Designing a minibinder against a DUF2383 domain-containing protein

The target is a DUF2383 domain-containing protein from Cytophagales.

Target sequence: MATITGETARAYNDLVEINETAAKGYQEAAEGVTSPDLKSKLSELSQQRAQFASELNQHARQYGINPANETTVEGVVADAAAAVHRGWINIKSAITGQDDSAILGECETGDATALKSYETALQSQELPVEARNVIQKQHGEILSAKNWITQQKGTR

Starting binder sequence: MSVAEILRALRELEERVVREGLAPKEAEIEAVDAYYAIRDRLNTLEEFEEYKALMEELSPYFLDESFFELYVERLRRRVEAKRAQ

In silico complex, binder last:
Amino acid sequence: MATITGETARAYNDLVEINETAAKGYQEAAEGVTSPDLKSKLSELSQQRAQFASELNQHARQYGINPANETTVEGVVADAAAAVHRGWINIKSAITGQDDSAILGECETGDATALKSYETALQSQELPVEARNVIQKQHGEILSAKNWITQQKGTR
Amino acid sequence: MSVAEILRALRELEERVVREGLAPKEAEIEAVDAYYAIRDRLNTLEEFEEYKALMEELSPYFLDESFFELYVERLRRRVEAKRAQ
Repeated sequence: MATITGETARAYNDLVEINETAAKGYQEAAEGVTSPDLKSKLSELSQQRAQFASELNQHARQYGINPANETTVEGVVADAAAAVHRGWINIKSAITGQDDSAILGECETGDATALKSYETALQSQELPVEARNVIQKQHGEILSAKNWITQQKGTR
Repeated sequence: MSVAEILRALRELEERVVREGLAPKEAEIEAVDAYYAIRDRLNTLEEFEEYKALMEELSPYFLDESFFELYVERLRRRVEAKRAQ
């Protein structure tokens, strides 16, 4: 029922875009790693992030969240989604090196940055209970994925 | 920055990439920054089509061309959402 506007709407829509970016980033990582078990898991994470974006979009319609309701920022834009996206740009360089550990490192950095964006969104007191529950659940799943990646780097 | 100024910055980026050989990573970073600057301001299909055309010219120079389609699709959705109101 409540319509989300302003900075909360921006933070929510940024999570959608962050997950779309991560889905693409994990797709590239899965194509680039040499280990079959890593290919399988990173492809699974790509699908997971696409599903997260879809889930957030589904709920956005219920809350009246859309680009017209976001706060517009004049001048230089400091944007959490932009920072996450810039982190994923390095994935292609890591793939060129054919170094599974380096590719995992870029994934780890991408997820670490995404988690900060989730935590920022969760600070909003204006999130409806259902939206907060979805975001918190996704945060937990991203954290689990990041921890798995860290463990894989340690054994390689 | 206005939409016109951001589109001009993308045209200038294209010139720097083509004439000066700007490195793919730097070109891609500037294109990403331009996307996040323009996404809140773009309101018309005409503006969207100009952005799309510029990105079609730039994407071959990106470190990761696959993100081009993502930027364009996101902006299409945003413009359509604004016009539906």

Every verdict on binding here, like every structure, comes from a computed prediction rather than a measurement.

What happens when binder Arg39, in helix 2, changes to Gln? Predicted affinity falls sharply. Arg39 forms salt bridges with target Asp14 and Glu17, despite lying near target Arg10, and the mutant cannot be placed reliably on the target. This acidic patch probably needs a positive partner.

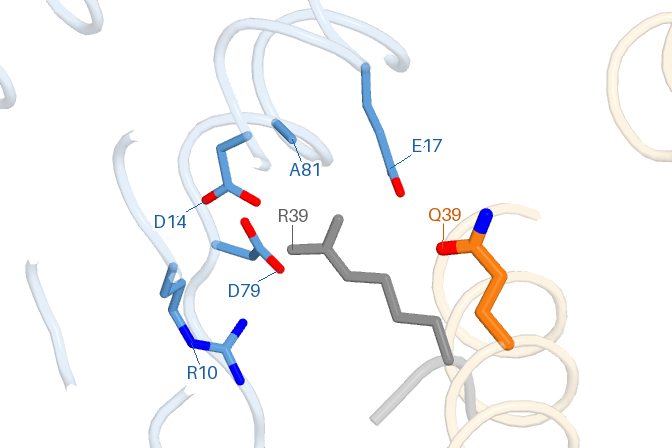
Arg39 to Gln, overlaid on the earlier pose, with the old side chain gray, the new one orange, and target residues including Arg10, Asp14 and Glu17 blue. These views use one predicted model apiece and draw its polar contacts as dashes; the discussion ignores those that don't recur across predictions.

How does the binder fare with Asp40 to Gly, Phe67 to Leu and Lys82 to Glu? The calculation strongly disfavors this mutant. In the reference, still the starting design, Asp40 pairs with target Arg10, Phe67 rests against target Thr21, Lys24 and His85, and Lys82 only grazes the surface. No dependable binding mode emerges, and no single substitution can be blamed.

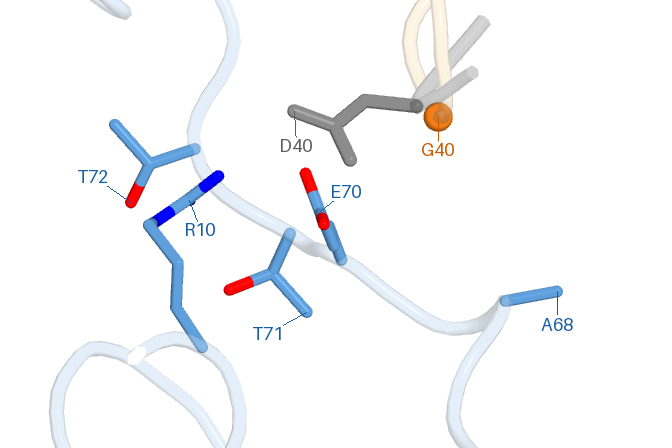
Asp40 to Gly, near target Arg10, Glu70 and Thr72.

What does Arg74 to Lys do in the binder's helix 4? Predicted binding is reduced. Arg74 bridges target Glu17 and Glu20, lies against Glu17, and hydrogen-bonds to its backbone and to target Thr21. The mutant's placement is uncertain, but positive charge alone seems insufficient here.

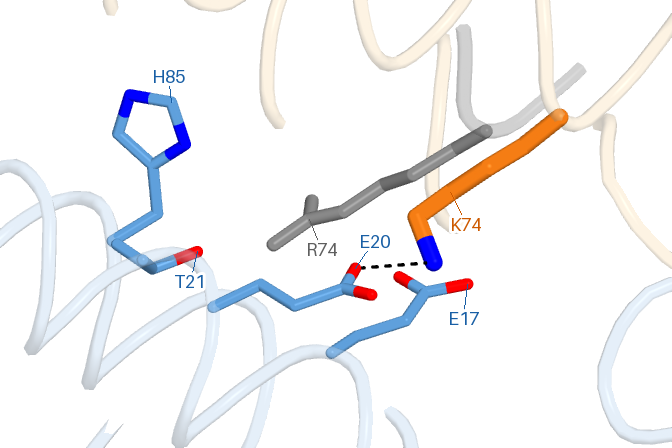
Arg74 to Lys, with target Glu17, Glu20 and Thr21.

What follows from Asp64 to Asn in a binder loop? Predicted affinity rises, and this mutant becomes the reference. Asp64 touches target Lys92 but sits near the negative charge of target Glu28. Neutral Asn probably relieves that repulsion, and it hydrogen-bonds to the backbone of target Ile89.

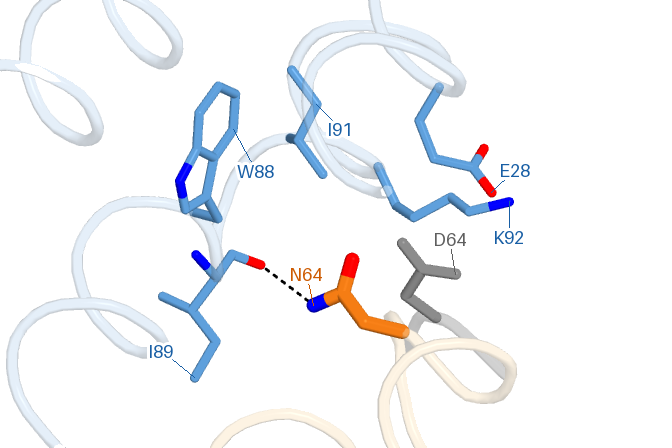
Asp64 to Asn, beside target Glu28, Ile89 and Lys92.

How about binder Arg74 to Phe? Predicted binding is improved, so the substitution is kept. The salt bridges and hydrogen bonds of Arg74 give way to a ring lying against target Glu17 and Glu20. Given the Lys result, a broad, flat side chain covering the glutamates' carbon atoms may matter more than charge.

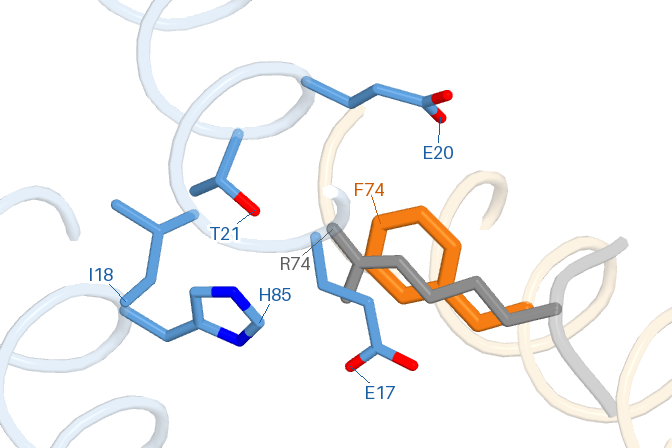
Arg74 to Phe, with target Glu17, Glu20 and Thr21.

What if the binder takes Leu63 to Val and Arg78 to Gln? Predicted affinity decreases. Val63 still touches target Lys92, but Gln78 offers a hydrogen bond to target Glu17 where Arg78 has salt bridges to target Glu17 and Glu70 and contact with Pro67. The lost charge is a plausible cause, though it is not tested alone.

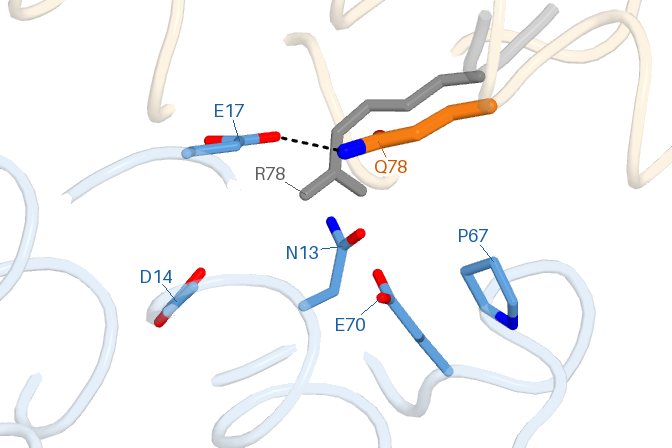
Arg78 to Gln, among target Glu17, Pro67 and Glu70.

What comes of binder Arg41 to Lys, Leu63 to Phe and Arg78 to Met? The mutant underperforms the reference in silico. Position 41 hardly engages the target either way, while Phe63 reaches beyond target Lys92 to Ile89 and Ser93. Met78 lies against target Pro67 and Glu70 but cannot form salt bridges, a loss that the added packing may not offset.

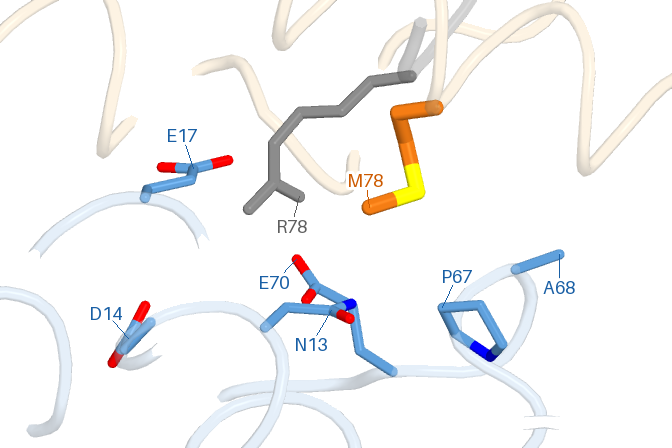
Arg78 to Met, with target Glu17, Pro67 and Glu70.

How do Leu63 to Arg, Phe74 to Arg and Arg77 to Glu affect the binder? Predicted affinity falls. Arg63 adds a hydrogen bond to target Ser93 and Arg74 regains its salt bridges, but Glu77 loses the pairing of Arg77 with target Glu20. Giving up Phe74 probably contributes, judging by the earlier single substitution, and the charge reversal may too.

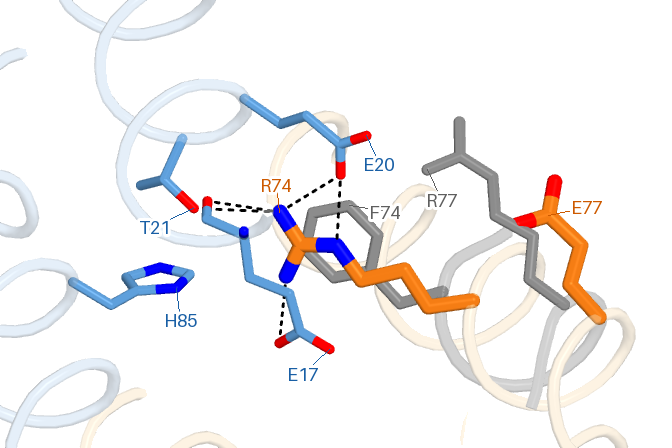
Phe74 to Arg and Arg77 to Glu, with target Glu17 and Glu20.

What results from binder Tyr35 to Phe, Ala37 to Val and Arg39 to Gln? Predicted binding is greatly reduced, and the modelled complex is unreliable. Phe lacks the hydroxyl with which Tyr35 bonds to target Glu17, while Ala37 has no lasting contact to lose. Removing Arg39 and its salt bridges, already costly alone, could account for the drop.

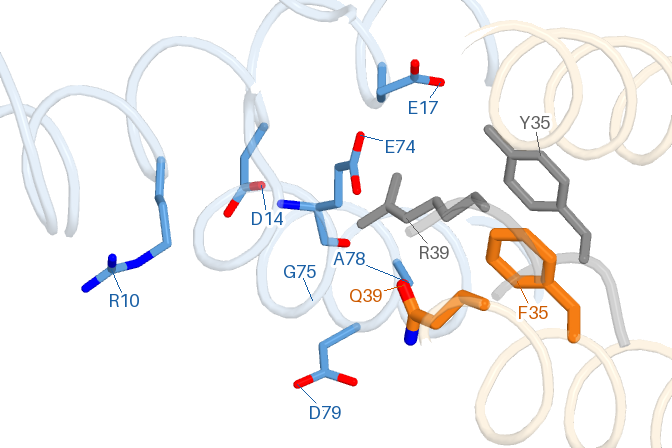
Arg39 to Gln and Tyr35 to Phe, with target Asp14, Glu17 and Asp79.

What is the effect of binder Asp40 to Glu with Leu70 to Val? The calculation disfavors the pair. Glu40 keeps the salt bridge to target Arg10, stays near target Glu70 and adds a hydrogen bond to target Thr72. Val70 touches target Glu20 as well as Lys24. Binder Leu63 and Asn64 lose their packing against target Lys92, but the contacts give no clear explanation.

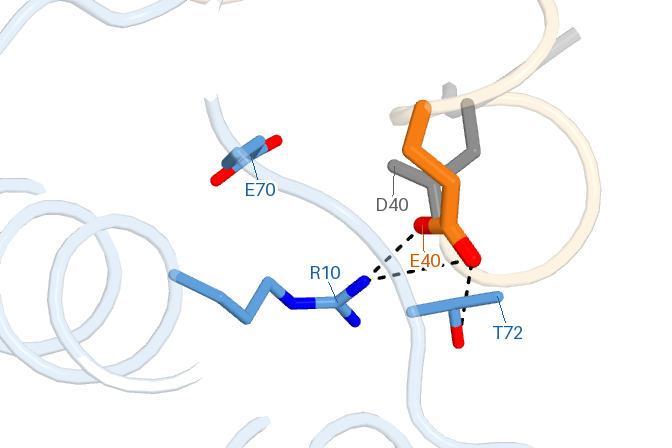
Asp40 to Glu, beside target Arg10, Glu70 and Thr72.

Where do Tyr71 to Leu and Lys82 to Arg take the binder? Predicted affinity increases, and both enter the reference. Leu71 stays against target His85 without the hydrogen bond that Tyr makes, and Arg82 settles onto target Ala68, which Lys only brushes. Binder Phe67 gains a backbone hydrogen bond to target His85 and contact with target Ile89. Helix 4 may fit better, through either substitution or both.

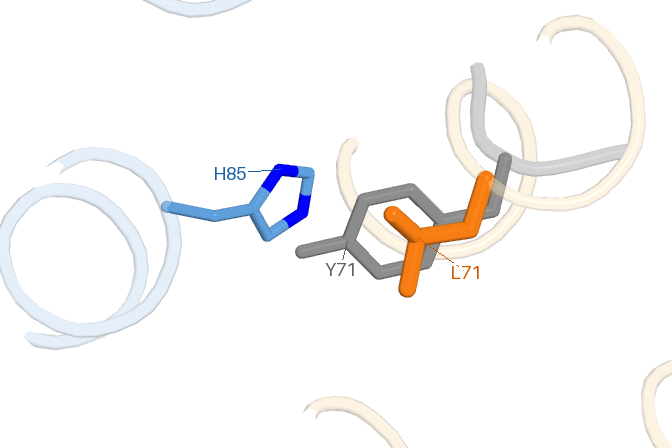
Tyr71 to Leu, next to target His85.

What does binder Ala37 to Val do alone? Predicted binding is essentially unchanged, and the reference keeps Ala. Neither side chain makes lasting contact with the target. This suggests that Val37 contributes little to the earlier drop with Phe35 and Gln39.

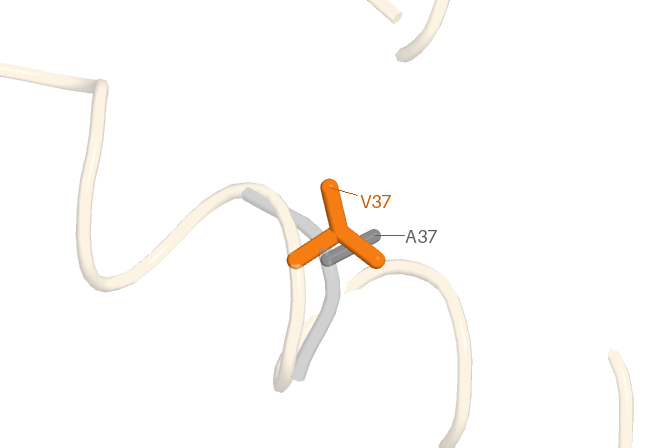
Ala37 to Val, with no target residue near enough to draw.

How does the binder respond to Glu14 to Leu, Leu63 to Asp and Phe67 to Met? The mutant outperforms the reference in silico and replaces it. Position 14 has no consistent target contact, and Asp63 only skims target Lys92, against which Leu packs. Met67 loses target Gly25 but retains Thr21, Lys24, Trp88 and Ile89 as partners, while binder Asn64 gains a hydrogen bond to target Glu28. Flexible Met may suit this patch, but the credit cannot be divided.

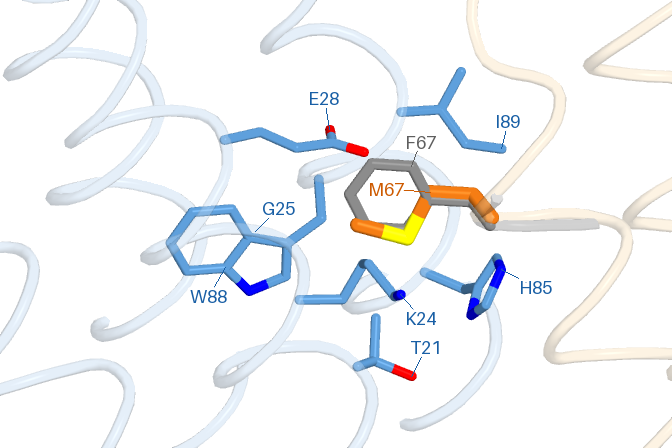
Phe67 to Met, among target Thr21, Lys24, Trp88 and Ile89.

What about binder Tyr35 to Asn, Asp40 to Leu and Asn64 to Ala? Predicted affinity decreases steeply, with no trustworthy placement. In the reference, Tyr35 bonds to target Glu17, Asp40 pairs with target Arg10, and Asn64 bonds to target Glu28. Disturbing these polar contacts together probably costs too much.

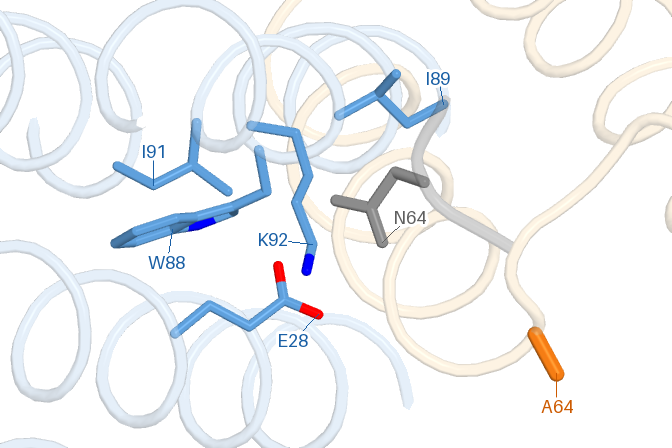
Asn64 to Ala, overlaid on the earlier pose, with target Glu28, Ile89 and Lys92.

What happens with binder Lys25 to Leu, Ala81 to Ile and Arg82 to Phe? This mutant underperforms by a wide margin in silico. Leu25 trades a hydrogen bond to target Asn90 for contact with target Ile89. Ile81 touches target Asn66 as well as Pro67, while Phe82 loses hold of target Ala68. Hydrophobic bulk seems a poor exchange for the lost contacts.

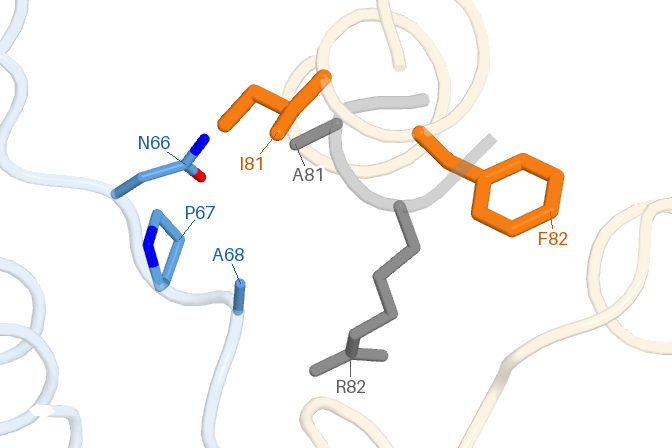
Ala81 to Ile and Arg82 to Phe, with target Asn66, Pro67 and Ala68.

How do binder Glu28 to Lys, Arg39 to Ser and Phe74 to Val fare? They are heavily disfavored by the calculation, which finds no convincing complex. In the reference, binder Glu28 touches target Ile89, Phe74 covers target Glu17 and Glu20, and Arg39 now bridges target Asp79 as well as Asp14 and Glu17. Losing Arg39 is again a likely contributor.

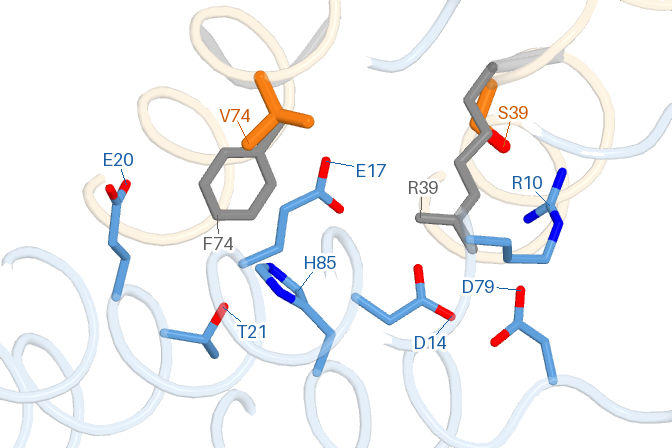
Phe74 to Val and Arg39 to Ser, overlaid on the earlier pose, with target Asp14, Glu17 and Glu20.

What do Asn64 to Tyr, Met67 to Asn and Arg82 to Val do to the binder? Predicted affinity falls markedly, and the binding mode is unresolved. Asn64 had bonded to target Glu28, Met67 had nestled against target Trp88 and Ile89, and Arg82 had touched target Ala68. Polar Asn may suit the hydrophobic patch poorly, though its effect is not isolated.

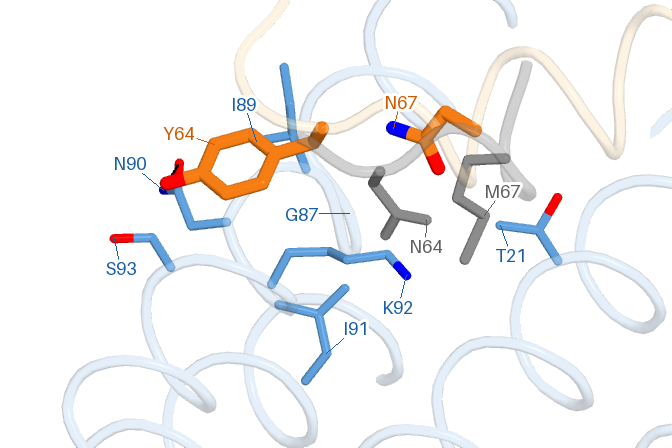
Met67 to Asn and Asn64 to Tyr, with target Thr21, Ile89 and Lys92.

The best design overall carries Glu14 to Leu, Leu63 to Asp, Asp64 to Asn, Phe67 to Met, Tyr71 to Leu, Arg74 to Phe and Lys82 to Arg. Its predicted binding is greatly improved over the start, and its interface is modelled with confidence.

Final binder sequence: MSVAEILRALRELLERVVREGLAPKEAEIEAVDAYYAIRDRLNTLEEFEEYKALMEELSPYFDNESMFELLVEFLRRRVEARRAQ

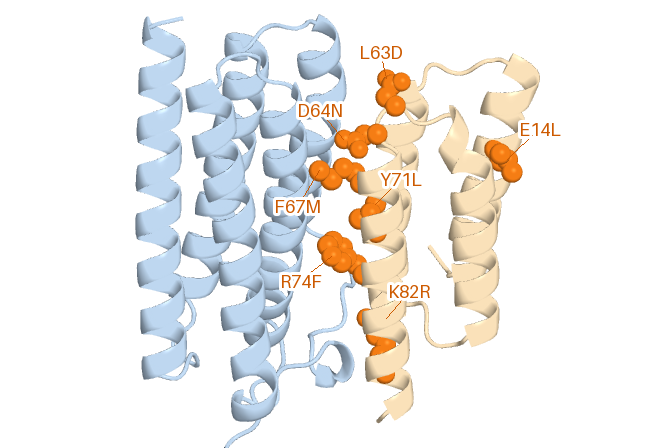
The final complex, with the target pale blue, the binder pale orange and side chains that differ from the start as orange spheres.

The predictions favor a binder that meets the target's acidic residues with positive charge, most clearly at Arg39 and probably at Arg77 and Arg78. Binder position 74 is the exception, where Phe lying against target Glu17 and Glu20 is preferred to Arg or Lys. At binder position 64, near target Glu28, neutral Asn is preferred to Asp.

Evidence from combined substitutions is less certain. It favors hydrophobic Met67 and Leu71 against the target patch of His85, Trp88 and Ile89, Arg82 against target Ala68, and keeping the polar contacts of binder Lys25, Tyr35 and Asp40. The calculations argue against removing the charge at binder position 39 or 78, placing a short side chain at 67, or loading 25, 81 and 82 together with hydrophobic bulk.